# Tuning an antibody Fv against TusC

The target is the bacterial sulfurtransferase complex subunit TusC.

Target sequence: MSETVAVLMRKAPYGSVYTAEGFRSMMGIGVFELDISVVFVDDGVYALAKGQNPAALDMKPLGEGFPMLPDFGVTKFYVHEGSLQERGLTQDDLVMNVEMVDDTGVAHVLRSCGVVLPF

Starting Fv, numbered sequentially along each chain: VH: EVQLVQSGRGLVRPGGSLRLSCAASGFTFSDYGMSWVRQGPGMGLEWVSTISAVDDITYYVDSVKGRFTISRDNSKDTLFLHMTSLRAEDTAVYYCAKNSSPSNSSDALDSWGQGTLVTVSS VL: DIVMTQSPSTLSASVGDRVTITCRASQSISKYLAWYQQKPGKAPKLLMYKASTLHTGVPSRFSGSGSGTEFTLTISSLQTDDFATYYCQKYQFRPQTFGPGTKVEIK

Here is the predicted structure of the unmutated complex.
């Protein structure tokens, strides 16, 4: 079995560095050819929302970076359906296509991975 | 041109098993989620199962959970539905179908196979 | 689960008629509704998605509208090729429930 890593994105991009650190972790892990699954739940779904503009440090919107990650070997993206529904978001509100999963799907992905890195 | 060619067909007694297959061509099979949809005699369409492109995550309608298993072989561009513990109400034409968007298996179905009749009768 | 209904269940029409078919969801599904056409003995064909976006190759006489809980499919001038059963489907999120269908028959 290959080594597998889940990057669990839980926190909104505003008011903290967790989203940016999650993104940098994805880039780093992708370079090492590890099998990576990126899972967005709760407020983490806002990291993919169109029109997000992180206010911190005049940084580029992180949403524009996520669609580029497949070119760097990061190809598995999952978004929790319940988290989208609770926030009034749908696929058209997101900057990239993702696999939409329910609670069972989230659990499946996380249990399939040897390591979970929460952000 | 996208093509989905189905095989597998049968008359099966209640409690029996059957495996359906669906051979795909004309697109990068591994990039797309795939679904099974069934239609009972004189009935409407019912979504049965979906397998995602990403990490082969599977989803089922409640009535088939624990009895049906969707799977795919990306090296042969083939989708499967393994059916066990079959009941009379499972009698239907089973269609395989391709999800329209890569990386999202919760989407419309833009290409369909020709259908396979499964009859469950004593 | 969200219940999908369609009206009418059967519709008789002549070539050249304007035909309108309605689909209702028991709760809002935003615009995530697809329409399919099915002829006897044939697989369904996708006509449109996102309520109003025509699928590639679908004739412009087909149009769709609606958002939330009520959606319509309109055929502006019915052709002989359009006598079929039409199904709506909510597809975001699961389950991807179909409506019961509307049969369009020759008058």
């Amino acid at each position: 079995m290959s080594e597998t890593v889940a990057v669990l994105m839980r926190k909104a991009p505003y008011g903290s560095v967790y989203t940016a650190e999650g993104f940098r972790s994805m880039m780093g892990i992708g370079v090492f050819e590890l099998d990576i699954s990126v899972v967005f739940v709760d407020d983490g779904v806002y990291a993919l929302a169109k029109g997000q503009n992180p206010a911190a440090l005049d940084m580029k919107p992180l949403g524009e970076g996520f669609p580029m990650l497949p070119d760097f070997g990061v190809t598995k993206f999952y978004v929790h359906e319940g988290s989208l529904q609770e926030r009034g978001l749908t696929q058209d509100d997101l900057v990239m296509n993702v696999e939409m999963v329910d609670d069972t799907g989230v659990a499946h992905v996380l249990r399939s991975c040897g390591v979970v890195l929460p952000f | 041109e996208v093509q989905l060619v189905q095989s597998g067909r049968g008359l099966v007694r209640p409690g029996g098993s059957l495996r359906l297959s669906c051979a795909a061509s004309g697109f990068t099979f591994s990039d797309y989620g795939m679904s099974w949809v069934r239609q009972g005699p004189g009935m409407g369409l019912e979504w049965v199962s979906t397998i995602s492109a990403v990490d082969d995550i599977t989803y089922y309608v409640d009535s088939v959970k624990g009895r049906f298993t969707i799977s795919r072989d990306n090296s042969k561009d083939t989708l499967f539905l393994h059916m066990t513990s079959l009941r009379a109400e499972d009698t239907a034409v089973y269609y395989c179908a391709k999800n329209s968007s890569p990386s999202n298996s919760s989407d419309a179905l833009d290409s369909w196979g020709q259908g396979t009749l499964v009859t469950v009768s004593s | 689960d969200i219940v999908m209904t369609q009206s009418p269940s059967t519709l008789s029409a002549s070539v050249g008629d304007r035909v309108t078919i309605t689909c209702r969801a028991s709760q809002s599904i935003s615009k995530y509704l697809a329409w399919y056409q099915q002829k006897p003995g044939k697989a369904p064909k996708l006509l449109m998605y996102k309520a109003s976006t025509l699928h590639t190759g679908v004739p412009s006489r087909f149009s769709g509208s609606g958002s939330g809980t009520e959606f319509t499919l309109t055929i502006s001038s019915l052709q002989t090729d359009d006598f079929a059963t039409y199904y709506c489907q909510k597809y975001q999120f699961r389950p991807q429930t179909f409506g019961p269908g509307t049969k369009v028959e020759i008058k």

All structures and binding effects here are computed, and none has been tested experimentally.

## 1. Heavy S52W/S101A/S105F, light K50N

This mutant is a far poorer predicted binder than the starting design, our baseline. Heavy S52 (CDR-H2) rests against target E99, heavy S105 (CDR-H3) hydrogen-bonds to it, and light K50 (CDR-L2) forms a salt bridge with target D92. Heavy S101 only grazes the target. The mutant cannot be placed reliably, but two aromatic rings may crowd E99.

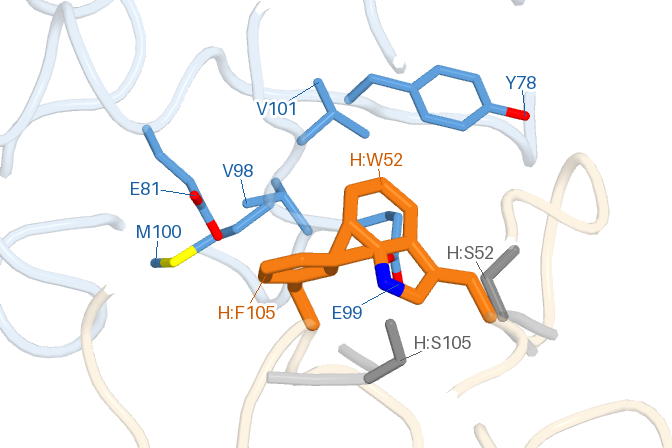
Heavy S105F/S52W overlaid on the baseline pose near target E99 and M100, with old side chains gray, new ones orange and target residues blue. Throughout, dashed lines are the polar contacts of just the one model drawn; only those that persist from model to model count as bonds in the text.

## 2. Heavy P102L, light F93E

Computed binding goes down sharply. Heavy P102 merely brushes target N97, whereas light F93 (CDR-L3) nestles against target E81, L84, Q85 and M100. The new pose is uncertain, though glutamate plausibly suits neither the greasy side chains nor the acidic E81.

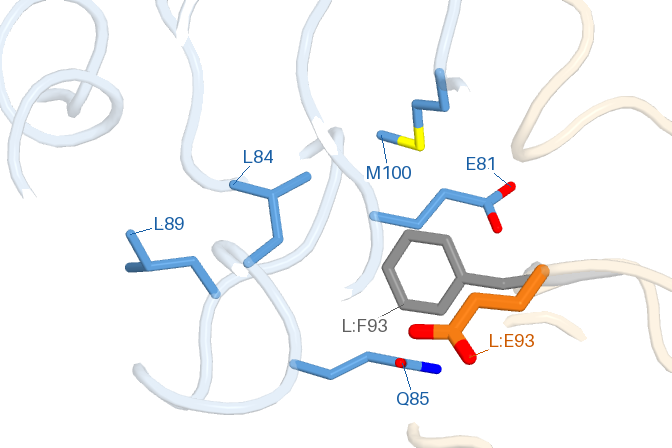
Light F93E overlaid on the baseline pose near target E81, L84, Q85 and M100.

## 3. Heavy N104D, light Q92W

The pair is predicted to be very harmful. Light Q92 hydrogen-bonds to the backbone of target Q91 and touches M100, while heavy N104 sits loosely near target E99. With no dependable pose, excess tryptophan bulk and repulsion between acids are both only guesses.

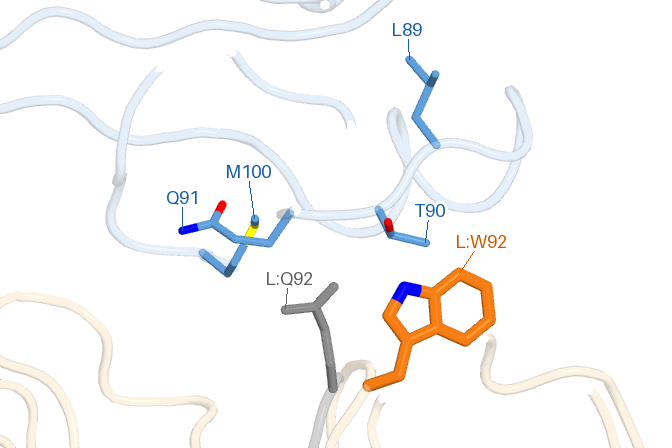
Light Q92W with target T90, Q91 and M100.

## 4. Light K50R/F93L

Expect a much weaker binder from this mutant. Arginine keeps the charge that paired with target D92, and leucine stays hydrophobic for L84 and M100, yet no convincing complex emerges. Shape may matter at one or both positions.

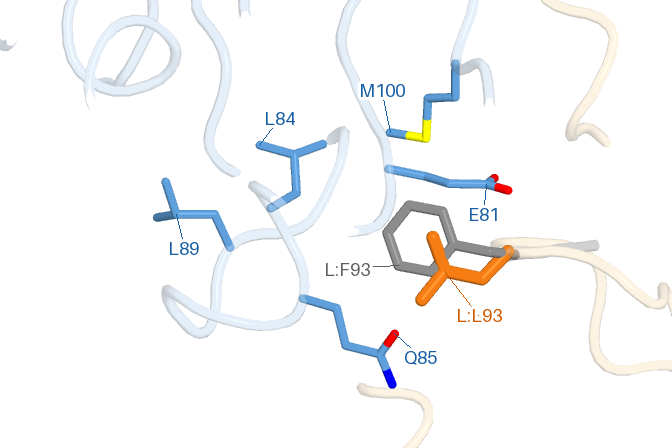
Light F93L with target E81, L84, Q85 and M100.

## 5. Heavy S52K/P102S

This mutant is far inferior by the score, and its pose is unresolved. Lysine looks like a natural partner for target E99, but may be too long for serine's spot. Losing proline could also loosen CDR-H3.

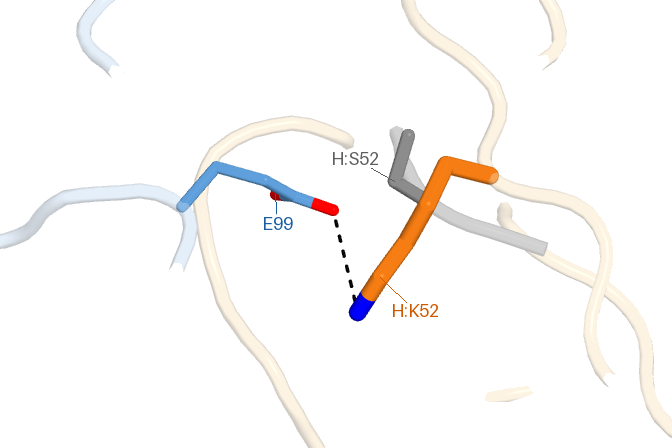
Heavy S52K beside target E99.

## 6. Heavy I57V/Y59V, light Y32S/F93Y

Computed binding falls steeply. In the baseline, heavy I57 leans on target Y78 and H108, heavy Y59 hydrogen-bonds to E99 and the M100 backbone, and light Y32 (CDR-L1) bonds to T90 and D92. Shrinking all three probably strips away support, while light F93Y adds a hydroxyl at a partly hydrophobic patch. The model settles on no clear arrangement.

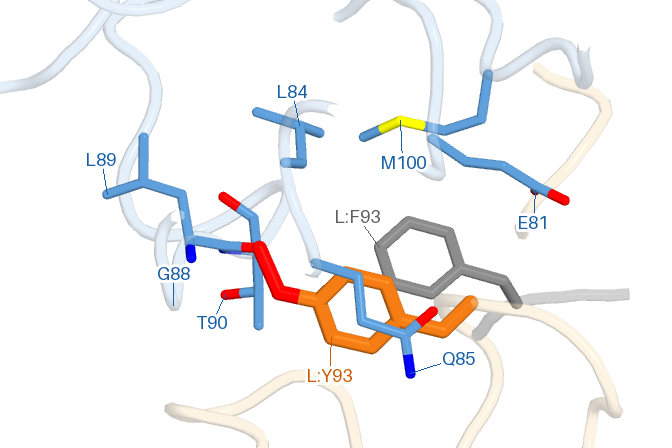
Light F93Y with target E81, L84, Q85 and M100.

## 7. Heavy S101D/S105A

These swaps are predicted to be harmful. Alanine lacks the hydroxyl that heavy S105 offers target E99, and aspartate adds charge where heavy S101 skimmed target N97. Either could be responsible, and the resulting pose is unclear.

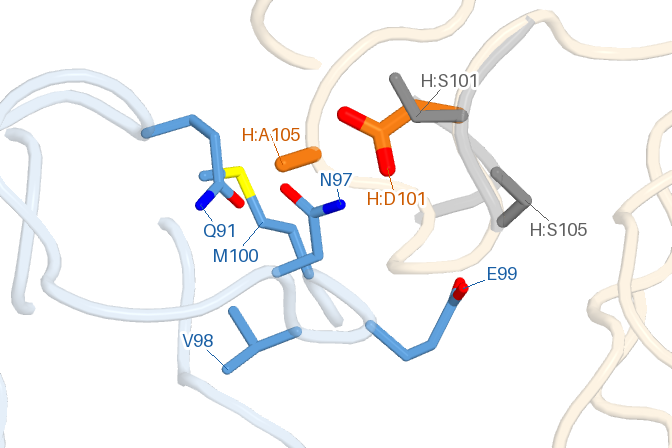
Heavy S105A/S101D overlaid on the baseline pose near target Q91, N97 and E99.

## 8. Heavy S52T/V54T/D55H/D107T

This mutant is a better predicted binder and becomes the baseline. Heavy H55 gives up aspartate's salt bridge with target K76, but hydrogen-bonds to S37, lies against Y78 and V109, and bonds through its backbone to H108. Heavy T54, about the size of valine, keeps the K76 contact and adds a hydrogen bond to Y78. Heavy T52 still touches E99, and heavy position 107 has no steady contact before or after.

Elsewhere, heavy Y59 shifts from target E99 and M100 to D102, heavy N104 settles against V98, and light K31 loses its salt bridge with D92. The richer CDR-H2 contacts may explain the gain, though no swap is isolated.

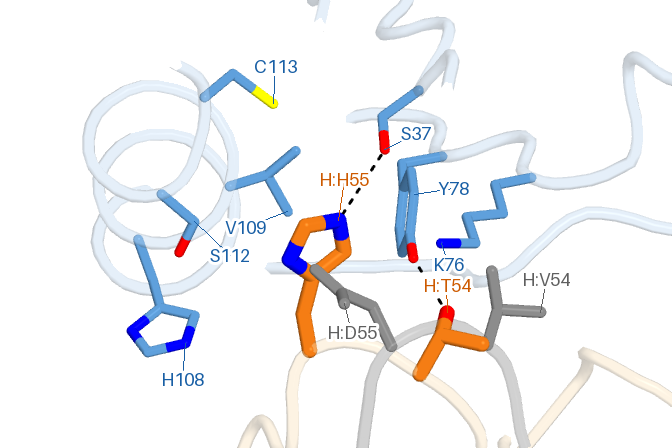
Heavy D55H/V54T with target S37, K76, Y78, H108 and V109.

## 9. Heavy I57T/S103R

Against the new baseline, computed binding drops a long way. Threonine offers less hydrophobic surface where heavy I57 meets target Y78, G105 and H108. Arginine may be too bulky where heavy S103 makes a backbone hydrogen bond with target E99. The pose is too uncertain to confirm either idea.

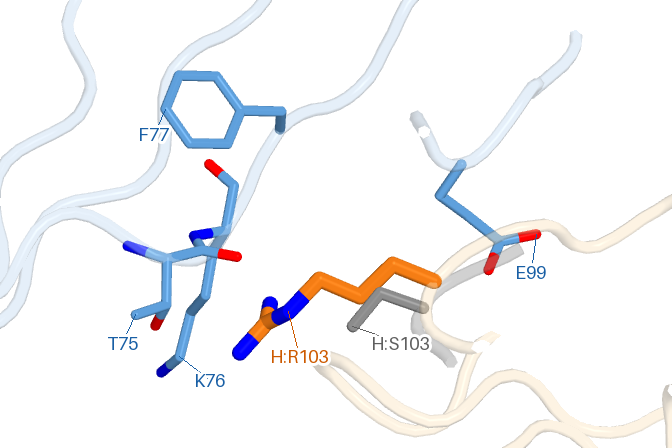
Heavy S103R overlaid on the baseline pose near target K76, F77 and E99.

## 10. Heavy Y59H/N104Y, light F93N/R94H

The mutant is expected to be a far weaker binder. All four original residues touch the target: heavy Y59 at D102, heavy N104 at V98, light F93 around M100, and light R94 through an E99 salt bridge and a hydrogen bond to the M100 backbone. No trustworthy pose remains, but histidine is unlikely to match arginine's reach and charge.

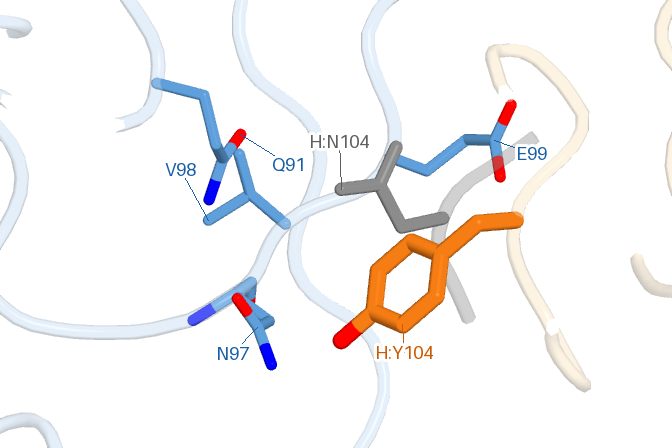
Heavy N104Y with target Q91, N97, V98 and E99.

## 11. Heavy S105A, light F93Y

Together these are predicted to be very harmful, leaving the binding position undefined. One swap removes a hydroxyl that bonds to target E99, and the other adds one to the ring beside target M100. Both appeared in earlier losing mutants, but neither is tested alone.

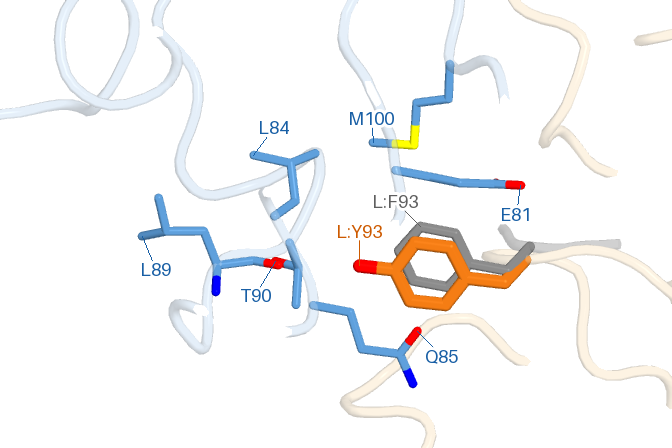
Light F93Y with target E81, Q85, T90 and M100.

## 12. Light Y32F/K50Y

Computed binding goes up, and both swaps join the baseline. Light F32 loses tyrosine's hydrogen bonds to target T90 and D92 but lies across T90, Q91 and D92. Light Y50 replaces the D92 salt bridge with a hydrogen bond and close packing, and light F93 regains contact with target L84. This patch seems to value aromatic coverage over positive charge, consistent with the poor predictions for mutants carrying light Y32S, K50N or K50R.

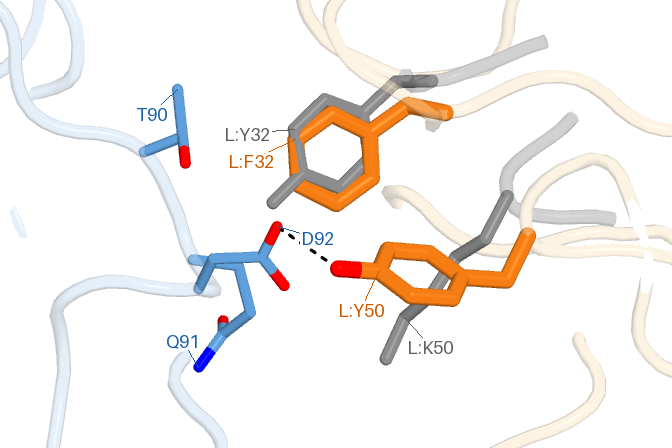
Light Y32F/K50Y with target T90, Q91 and D92.

## 13. Heavy I57K, light S30L

This mutant is a much poorer predicted binder. Lysine brings a charge where heavy I57 fits against target Y78, G105 and H108, which seems a likelier problem than changing light S30, barely within reach of target D92. The model offers no firm pose to check this against.

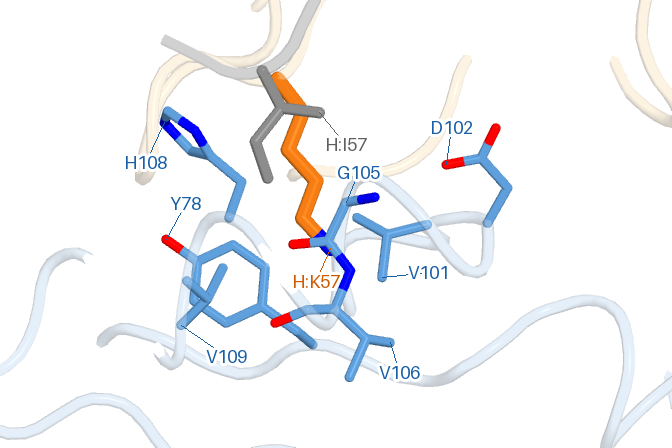
Heavy I57K overlaid on the baseline pose near target Y78, G105 and H108.

## 14. Heavy S103G, light Q92S

The pair is predicted to be helpful and is kept. Heavy S103 has by now drifted to the edge of contact, and glycine restores the backbone hydrogen bond with target E99. Light S92 hydrogen-bonds to target Q91, replacing glutamine's bond to that residue's backbone and its contact with M100. Heavy N104 and the heavy S106 backbone also gain bonds to Q91, while light F93 loses L84. Smaller residues may let the loops draw closer, which fits the poor predictions with arginine and tryptophan here.

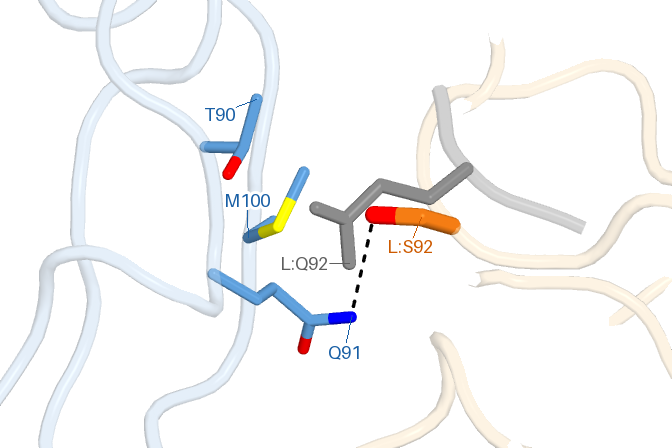
Light Q92S with target T90, Q91 and M100.

## What TusC wants from a binder

The best design combines heavy S52T/V54T/D55H/S103G/D107T with light Y32F/K50Y/Q92S. It is a far better predicted binder than the start, with a moderately confident interface.

Final sequence: VH: EVQLVQSGRGLVRPGGSLRLSCAASGFTFSDYGMSWVRQGPGMGLEWVSTITATHDITYYVDSVKGRFTISRDNSKDTLFLHMTSLRAEDTAVYYCAKNSSPGNSSTALDSWGQGTLVTVSS VL: DIVMTQSPSTLSASVGDRVTITCRASQSISKFLAWYQQKPGKAPKLLMYYASTLHTGVPSRFSGSGSGTEFTLTISSLQTDDFATYYCQKYSFRPQTFGPGTKVEIK

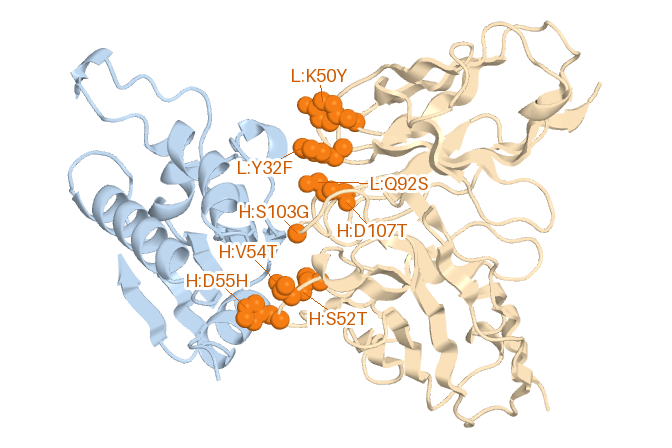
The final complex, with the target pale blue, the binder pale orange and changed side chains as orange spheres.

Around target E99, the predictions favor small residues at heavy 52 and 103, serine's hydroxyl at heavy 105 and arginine's charge at light 94. At target T90, Q91 and D92, they favor aromatic rings at light 32 and 50, with compact hydrogen-bonding residues at light 92 and heavy 104.

Near target Y78 and H108, they favor threonine, histidine and isoleucine at heavy 54, 55 and 57, with heavy Y59 reaching target D102. Light F93 is best left against target M100, since every mutant replacing it fares much worse in the predictions.

They argue against crowding target E99, shrinking or charging heavy I57, and assuming that a salt bridge beats a well-fitted ring. Because the swaps always come in groups, each single-position preference remains an inference.